User: The target is gamma-glutamylcyclotransferase from Flavobacteriaceae.

Target sequence: MQYLFTYGTLQNHEIQNHVFGRRLHGSRDILEAFRFSSEKIMGRYLVVEETKNTSDQIEGVVYELQQNELAMADQYEGEAYKKIEVSLKSGKIAWVYTKA

Starting minibinder: QNQEEEEELEELIEAFFDIMRRYSDAFKQLEEMKKNPGEYSEEDIKRMEQHLFGLEKLLAFLFERILEKLQQ

Structure prediction before any mutation:
């Protein structure tokens, strides 16, 4: 089981149903030292970037996923994103999608 | 079984076209919202844009799944 912190369209339950085959149950959390980039992926998709300043915060939802579900999330987000492991404000260690 | 795989492919194709229709409807609604400044906030428009972009990603995801089924 792995944690995934989300800040975009993966929070949508209809998308979750198509990607994972189920609705996810998550909890609110905060990603510190990140901000939304002024440059969107392909001019349209939100992406975050690290800032080294803990006052920069992204609010989102963290979900617990099985390894096969994390692979489905990778396929949905696509090759323009990569995932990195971070420590959330709650203390949870989670994956987050950022610019490849 | 072969029959089960054909049913899964059919379900993926049905989902793909359903999401295509939803994308088309959302696109039309976004264009209508942009034509009525003052009735919709910039935040409303941005929220609809993000919804539309999510449907785009979902269409690409479903398409890849369909191709995988067709190539086996």
């Amino acid at each position: 089981m792995q944690y995934l912190f989300t800040y975009g369209t993966l929070q949508n339950h209809e998308i979750q149903n198509h990607v994972f085959g189920r609705r996810l149950h998550g909890s609110r959390d905060i990603l510190e030292a990140f901000r939304f980039s002024s440059e969107k992926i392909m001019g349209r998709y939100l992406v975050v970037e690290e800032t080294k300043n803990t006052s920069d915060q992204i609010e989102g939802v963290v979900y617990e996923l099985q390894q096969n579900e994390l692979a489905m999330a990778d396929q949905y987000e696509g090759e323009a994103y990569k995932k990195i492991e971070v420590s959330l404000k709650s203390g949870k260690i989670a994956w987050v999608y950022t610019k490849a | 079984q072969n029959q089960e795989e054909e049913e899964e492919l059919e379900e993926l194709i049905e989902a793909f076209f359903d999401i295509m229709r939803r994308y088309s409807d959302a696109f039309k609604q976004l264009e209508e919202m942009k034509k009525n400044p003052g009735e919709y906030s910039e935040e409303d428009i941005k929220r609809m844009e993000q919804h539309l972009f999510g449907l785009e990603k979902l269409l690409a995801f479903l398409f890849e799944r369909i191709l995988e089924k067709l190539q086996q």

Expert: All structures here are modelled, so every effect on binding is a prediction, not a measurement.

User: The first mutant combines E56D and L58D. Binder E56 forms a salt bridge with target R44 and a hydrogen bond with Y45, while binder L58 rests against target I15 and H18. What is the predicted consequence?

Expert: Decline, and a large one. No reliable binding pose emerges. Aspartate may be too short at 56, and at 58 it probably puts charge against a nonpolar surface.

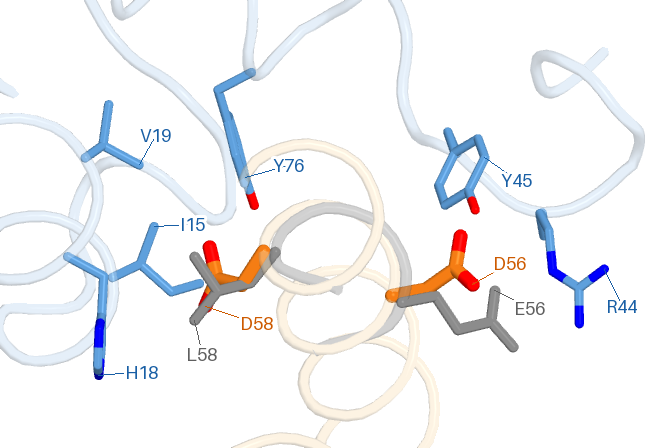
L58D and E56D on the earlier pose near target I15, H18, R44 and Y45, with old side chains gray, new ones orange and target residues blue. The close-ups each come from a single predicted structure, whose polar contacts are dashed; only those that persist from model to model count as bonds in the text.

User: Do E56Q and F61S raise, lower or preserve predicted binding? Besides E56, this changes binder F61, which nestles among target V19, M72, Q75 and Y76.

Expert: They lower it sharply, leaving the binder's placement uncertain. Glutamine cannot form a salt bridge, and serine probably leaves the ring's largely hydrophobic site unfilled. Either could be responsible.

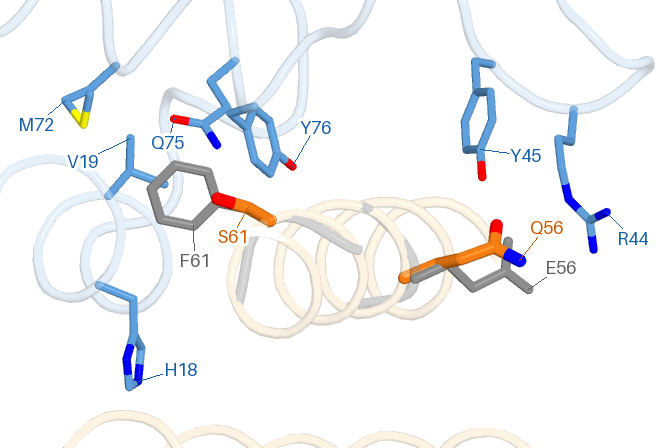
F61S and E56Q on the earlier pose, with target V19, R44, Y45, M72 and Y76.

User: Is predicted binding weaker or stronger with E56M and L58H, at the positions facing target R44 and I15?

Expert: Much weaker, with no dependable pose. Methionine offers R44 no charge, and histidine's flat, polar ring may fit poorly where leucine sits.

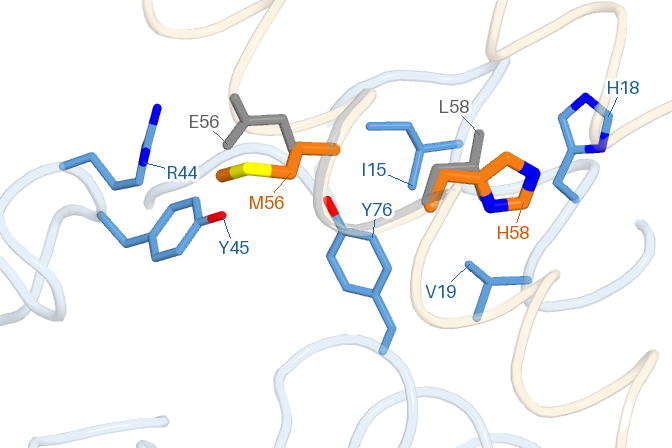
L58H and E56M on the earlier pose, with target I15, H18, R44 and Y45.

User: Binder F53, like E56, touches target R44 and Y45. Is F53W with E56F harmful or helpful?

Expert: Very harmful, the modelling suggests, and no convincing complex forms. Two enlarged side chains may crowd this patch, and the acid is again missing.

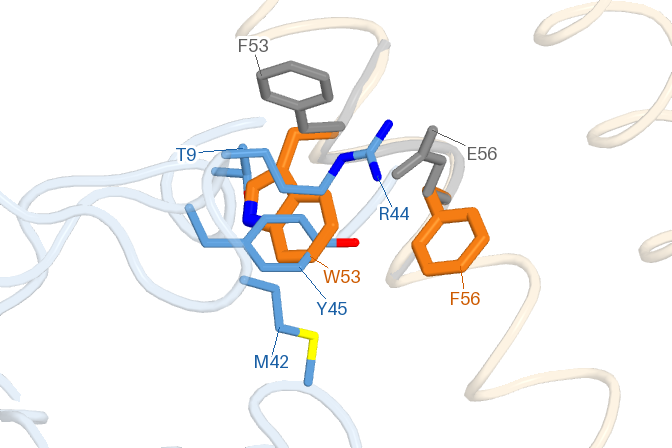
F53W and E56F on the earlier pose, with target R44 and Y45.

User: Binder K57 lies along target Y45 and Y76 and pairs with E77, while binder E64 only grazes target Q75. Sum up the expected effect of K57Y with E64H.

Expert: A steep decline, with no trustworthy pose. Lysine offers a slender chain to the tyrosines and a positive tip to the glutamate. Losing that combination is the likelier cause, though E64H may contribute.

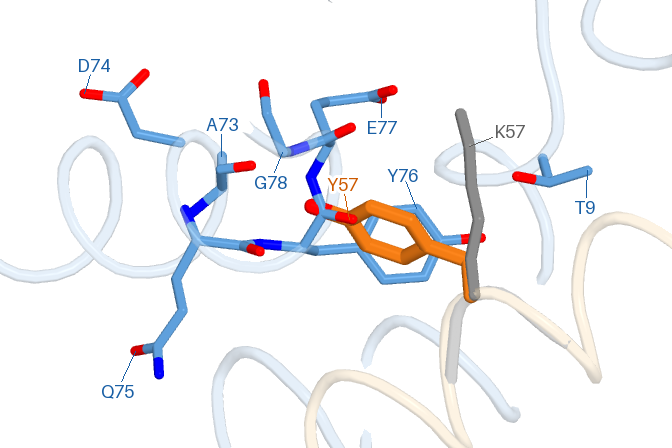
K57Y on the earlier pose, with target Q75, Y76 and E77.

User: Binder R22 leans on target E14 and forms a salt bridge with it, and F53 lies against target R44 and Y45. Do R22K and F53Y raise, lower or preserve predicted binding?

Expert: They raise it, and this mutant becomes the incumbent. K22 keeps the salt bridge, and Y53 touches the same neighbors as phenylalanine. Both replacements conserve the local chemistry, but the contacts do not explain the gain or assign it to either.

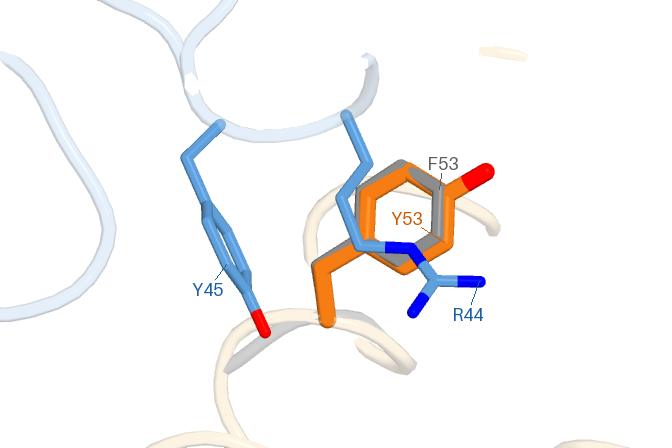
F53Y beside target R44 and Y45.

User: Weaker or stronger than the new incumbent: L58S with R65Q? Binder L58 meets target I15 and H18, and R65 brushes target M72 and Q75.

Expert: Far weaker in the prediction, and the pose is unresolved. Serine is small and polar, so it probably cannot supply leucine's hydrophobic contact. The share due to R65Q is unknown.

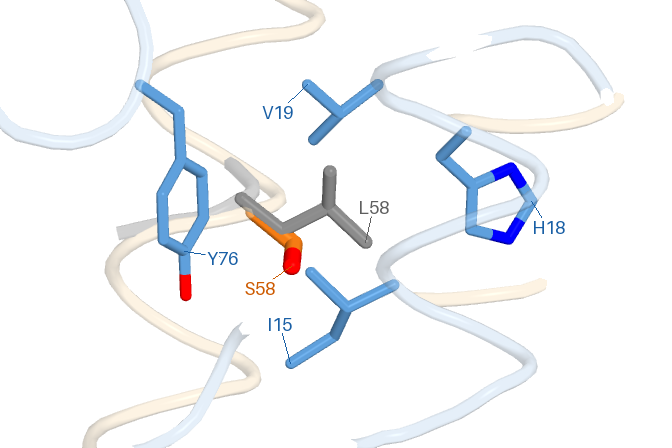
L58S with target I15, H18, V19 and Y76.

User: Is Y53E with L58P harmful or helpful? These replace the binder's ring against target R44 and Y45 and its leucine against I15 and H18.

Expert: Severely harmful, by prediction, with no credible pose. Proline likely disrupts the binder's second helix, which carries most of the interface, and glutamate gives up the aromatic surface at 53.

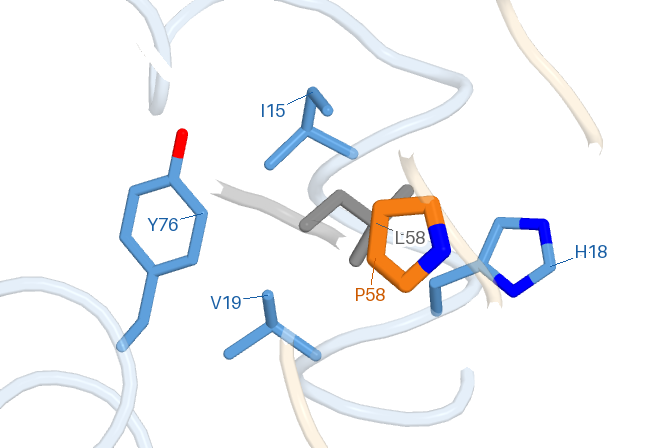
L58P with target I15, H18, V19 and Y76.

User: Binder I19 touches target H18, and binder E68 hydrogen-bonds to target Q75. What is the predicted consequence of I19H with E68D?

Expert: A large decline. H19 still touches H18 and adds hydrogen bonds to it and to target E14, while D68 hardly reaches Q75. Elsewhere, binder K22 loses its snug fit against E14, L58 loses target I15, and binder D18 is no longer near E14. The new bonds may come at the expense of neighboring packing.

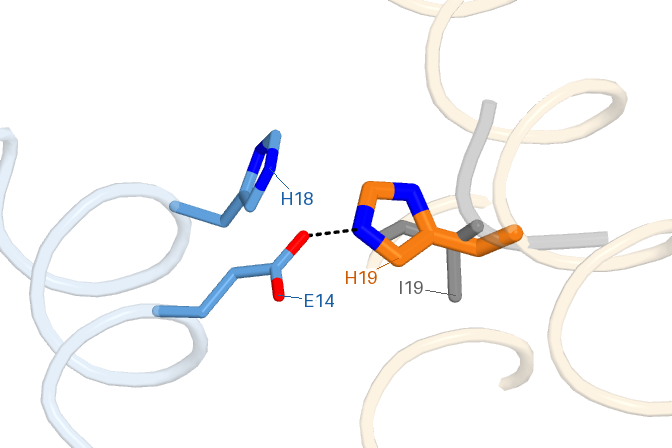
I19H with target E14 and H18.

User: Do E56Q and E64D raise, lower or preserve expected binding? The old residues engage target R44 and Y45 and skim Q75, respectively.

Expert: They lower it greatly, and the binder finds no reliable position. Glutamine has nearly glutamate's shape, and 64 is peripheral, so the missing charge at 56 is the leading suspect.

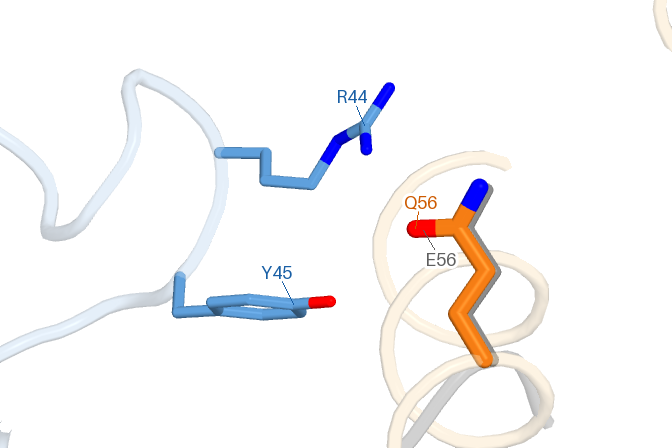
E56Q on the earlier pose, with target R44 and Y45.

User: Weaker or stronger with E56A and E64N, at those same sites?

Expert: Much weaker, as modelled, again without a dependable pose. Alanine suits a helix but can make neither the salt bridge nor the hydrogen bond. The repeated losses point to a need for glutamate at 56, although each includes a second replacement.

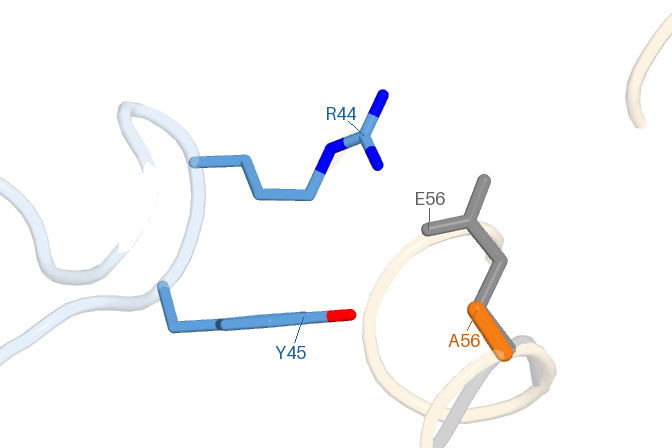
E56A on the earlier pose, with target R44 and Y45.

User: Binder D18 sits near the similarly charged target E14, and binder Q50 rests on target L46. Is D18S with Q50G harmful or helpful?

Expert: Very harmful, the prediction says. Neither new residue keeps a consistent contact with the target. Any relief from charge repulsion seems outweighed, perhaps because glycine gives up L46 and loosens the helix.

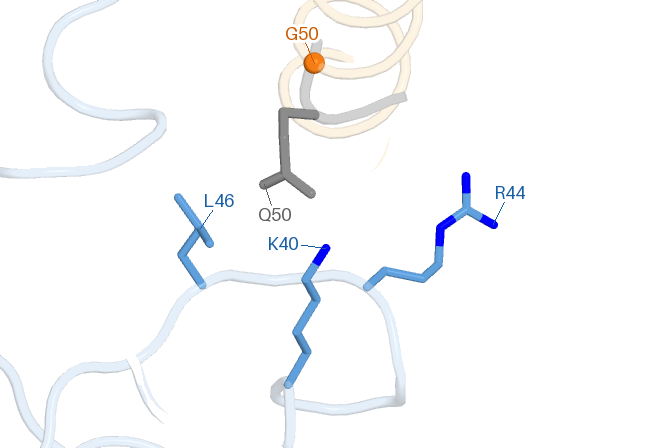
Q50G with target K40, R44 and L46.

User: Give the predicted effect of I19R with K57E. Binder I19 meets target H18, and K57 lies against target Y45, Y76 and E77, forming a salt bridge with the last.

Expert: A major decline, with no clear pose. Glutamate at 57 would likely repel E77, and arginine brings length and charge to a compact nonpolar contact at 19.

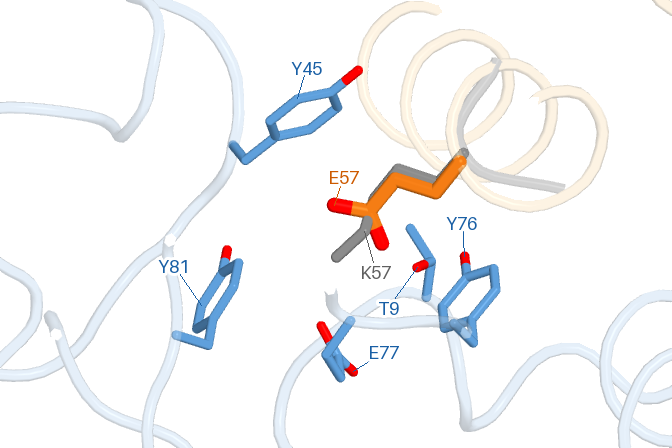
K57E on the earlier pose, with target Y45, Y76 and E77.

User: Do E11K and E64R raise, lower or preserve predicted binding? Binder E11 has no lasting target contact, and E64 just brushes target Q75.

Expert: They raise it, making this mutant the incumbent. Neither K11 nor R64 touches the target consistently, and binder E68 loses its hydrogen bond to Q75, so contacts do not explain the gain. Making this acidic binder less negative might help its helices or its longer-range electrostatics.

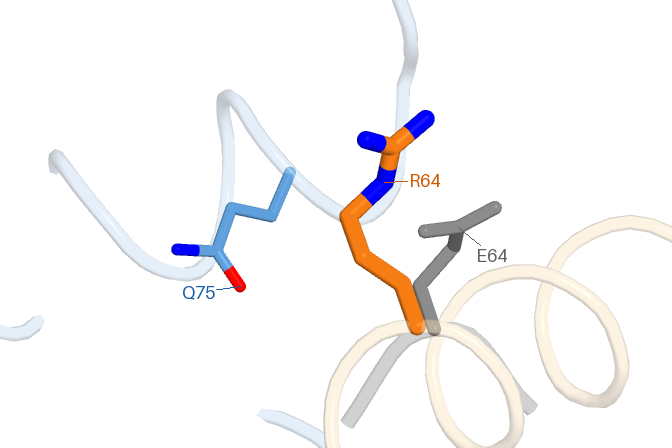
E64R near target Q75.

User: Weaker or stronger with K57A and F61Y? Binder K57 is the partner of target E77, and F61 sits among target V19, M72, Q75 and Y76.

Expert: Far weaker by prediction, and the binder docks differently. A57 only grazes target H18, while Y61 lies against E14 and H18 and hydrogen-bonds to E14. Changing both anchors probably leaves too little to hold the original arrangement.

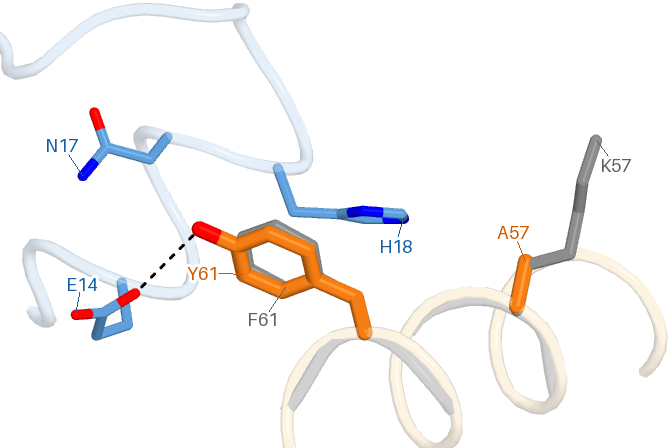
F61Y and K57A with the old binder laid onto the new pose, near target E14, N17 and H18.

User: Is Y53F with E68Q harmful or helpful? Binder Y53 contacts target R44 and Y45, and E68 now only skims target Q75.

Expert: Neither, apparently: predicted binding is about the same, and the incumbent stays. F53 keeps both neighbors, and Q68 has no persistent contact. This suggests that the hydroxyl at 53 and the charge at 68 matter little.

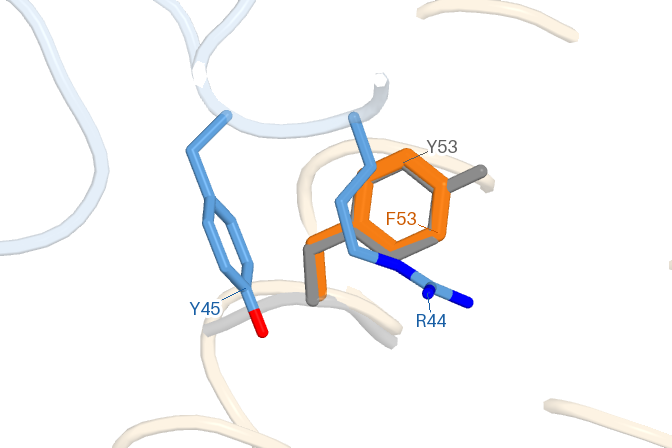
Y53F beside target R44 and Y45.

User: Binder F61 occupies its site by target V19, M72, Q75 and Y76, and R65 now lies against M72. What is the expected consequence of F61Y with R65M?

Expert: A large decline. Y61 retains V19, Q75 and Y76 but loses M72, and M65 touches Q75 instead of M72. Binder E56 gains close contact with target R44, but binder Q50 leaves L46 and the backbone of binder G54 loses its hydrogen bond to Y76. The added hydroxyl may nudge the helix out of place, though R65M could share the blame.

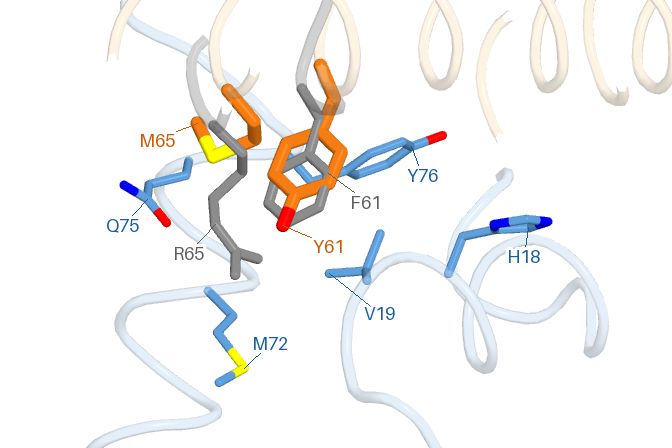
F61Y and R65M with target V19, M72, Q75 and Y76.

User: Which design is best overall, and what does this target want?

Expert: The best carries R22K, F53Y, E11K and E64R. It is predicted to bind far better than the start, with a confidently modelled interface.

Final sequence: QNQEEEEELEKLIEAFFDIMRKYSDAFKQLEEMKKNPGEYSEEDIKRMEQHLYGLEKLLAFLFRRILEKLQQ

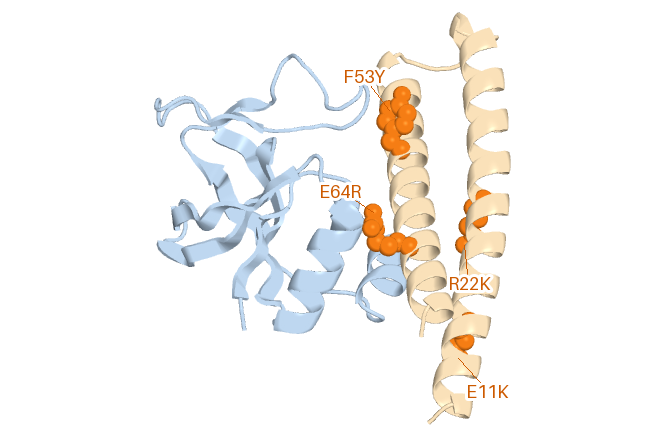
The whole final complex, with the target pale blue, the binder pale orange and side chains that differ from the start as orange spheres.

Replacements come in pairs, so preferences at single positions are inferences. On the binder's second helix, the predictions favor glutamate at 56 for target R44 and Y45, lysine at 57 for Y45, Y76 and E77, leucine at 58 for I15 and H18, and phenylalanine at 61 for the site around V19 and M72. Position 53 takes phenylalanine or tyrosine. Binder Q50, G54 and R65 add support at target L46, Y76 and M72, respectively. On the first helix, the favored residues are isoleucine at 19 against target H18 and a positive side chain at 22 for E14.

The predictions also favor positive residues at 11 and 64 together, outside the direct contacts. They argue against removing or shortening the acid at 56, losing the positive charge at 57, putting polar groups at 19, 58 or 61, and introducing proline or glycine into the second helix.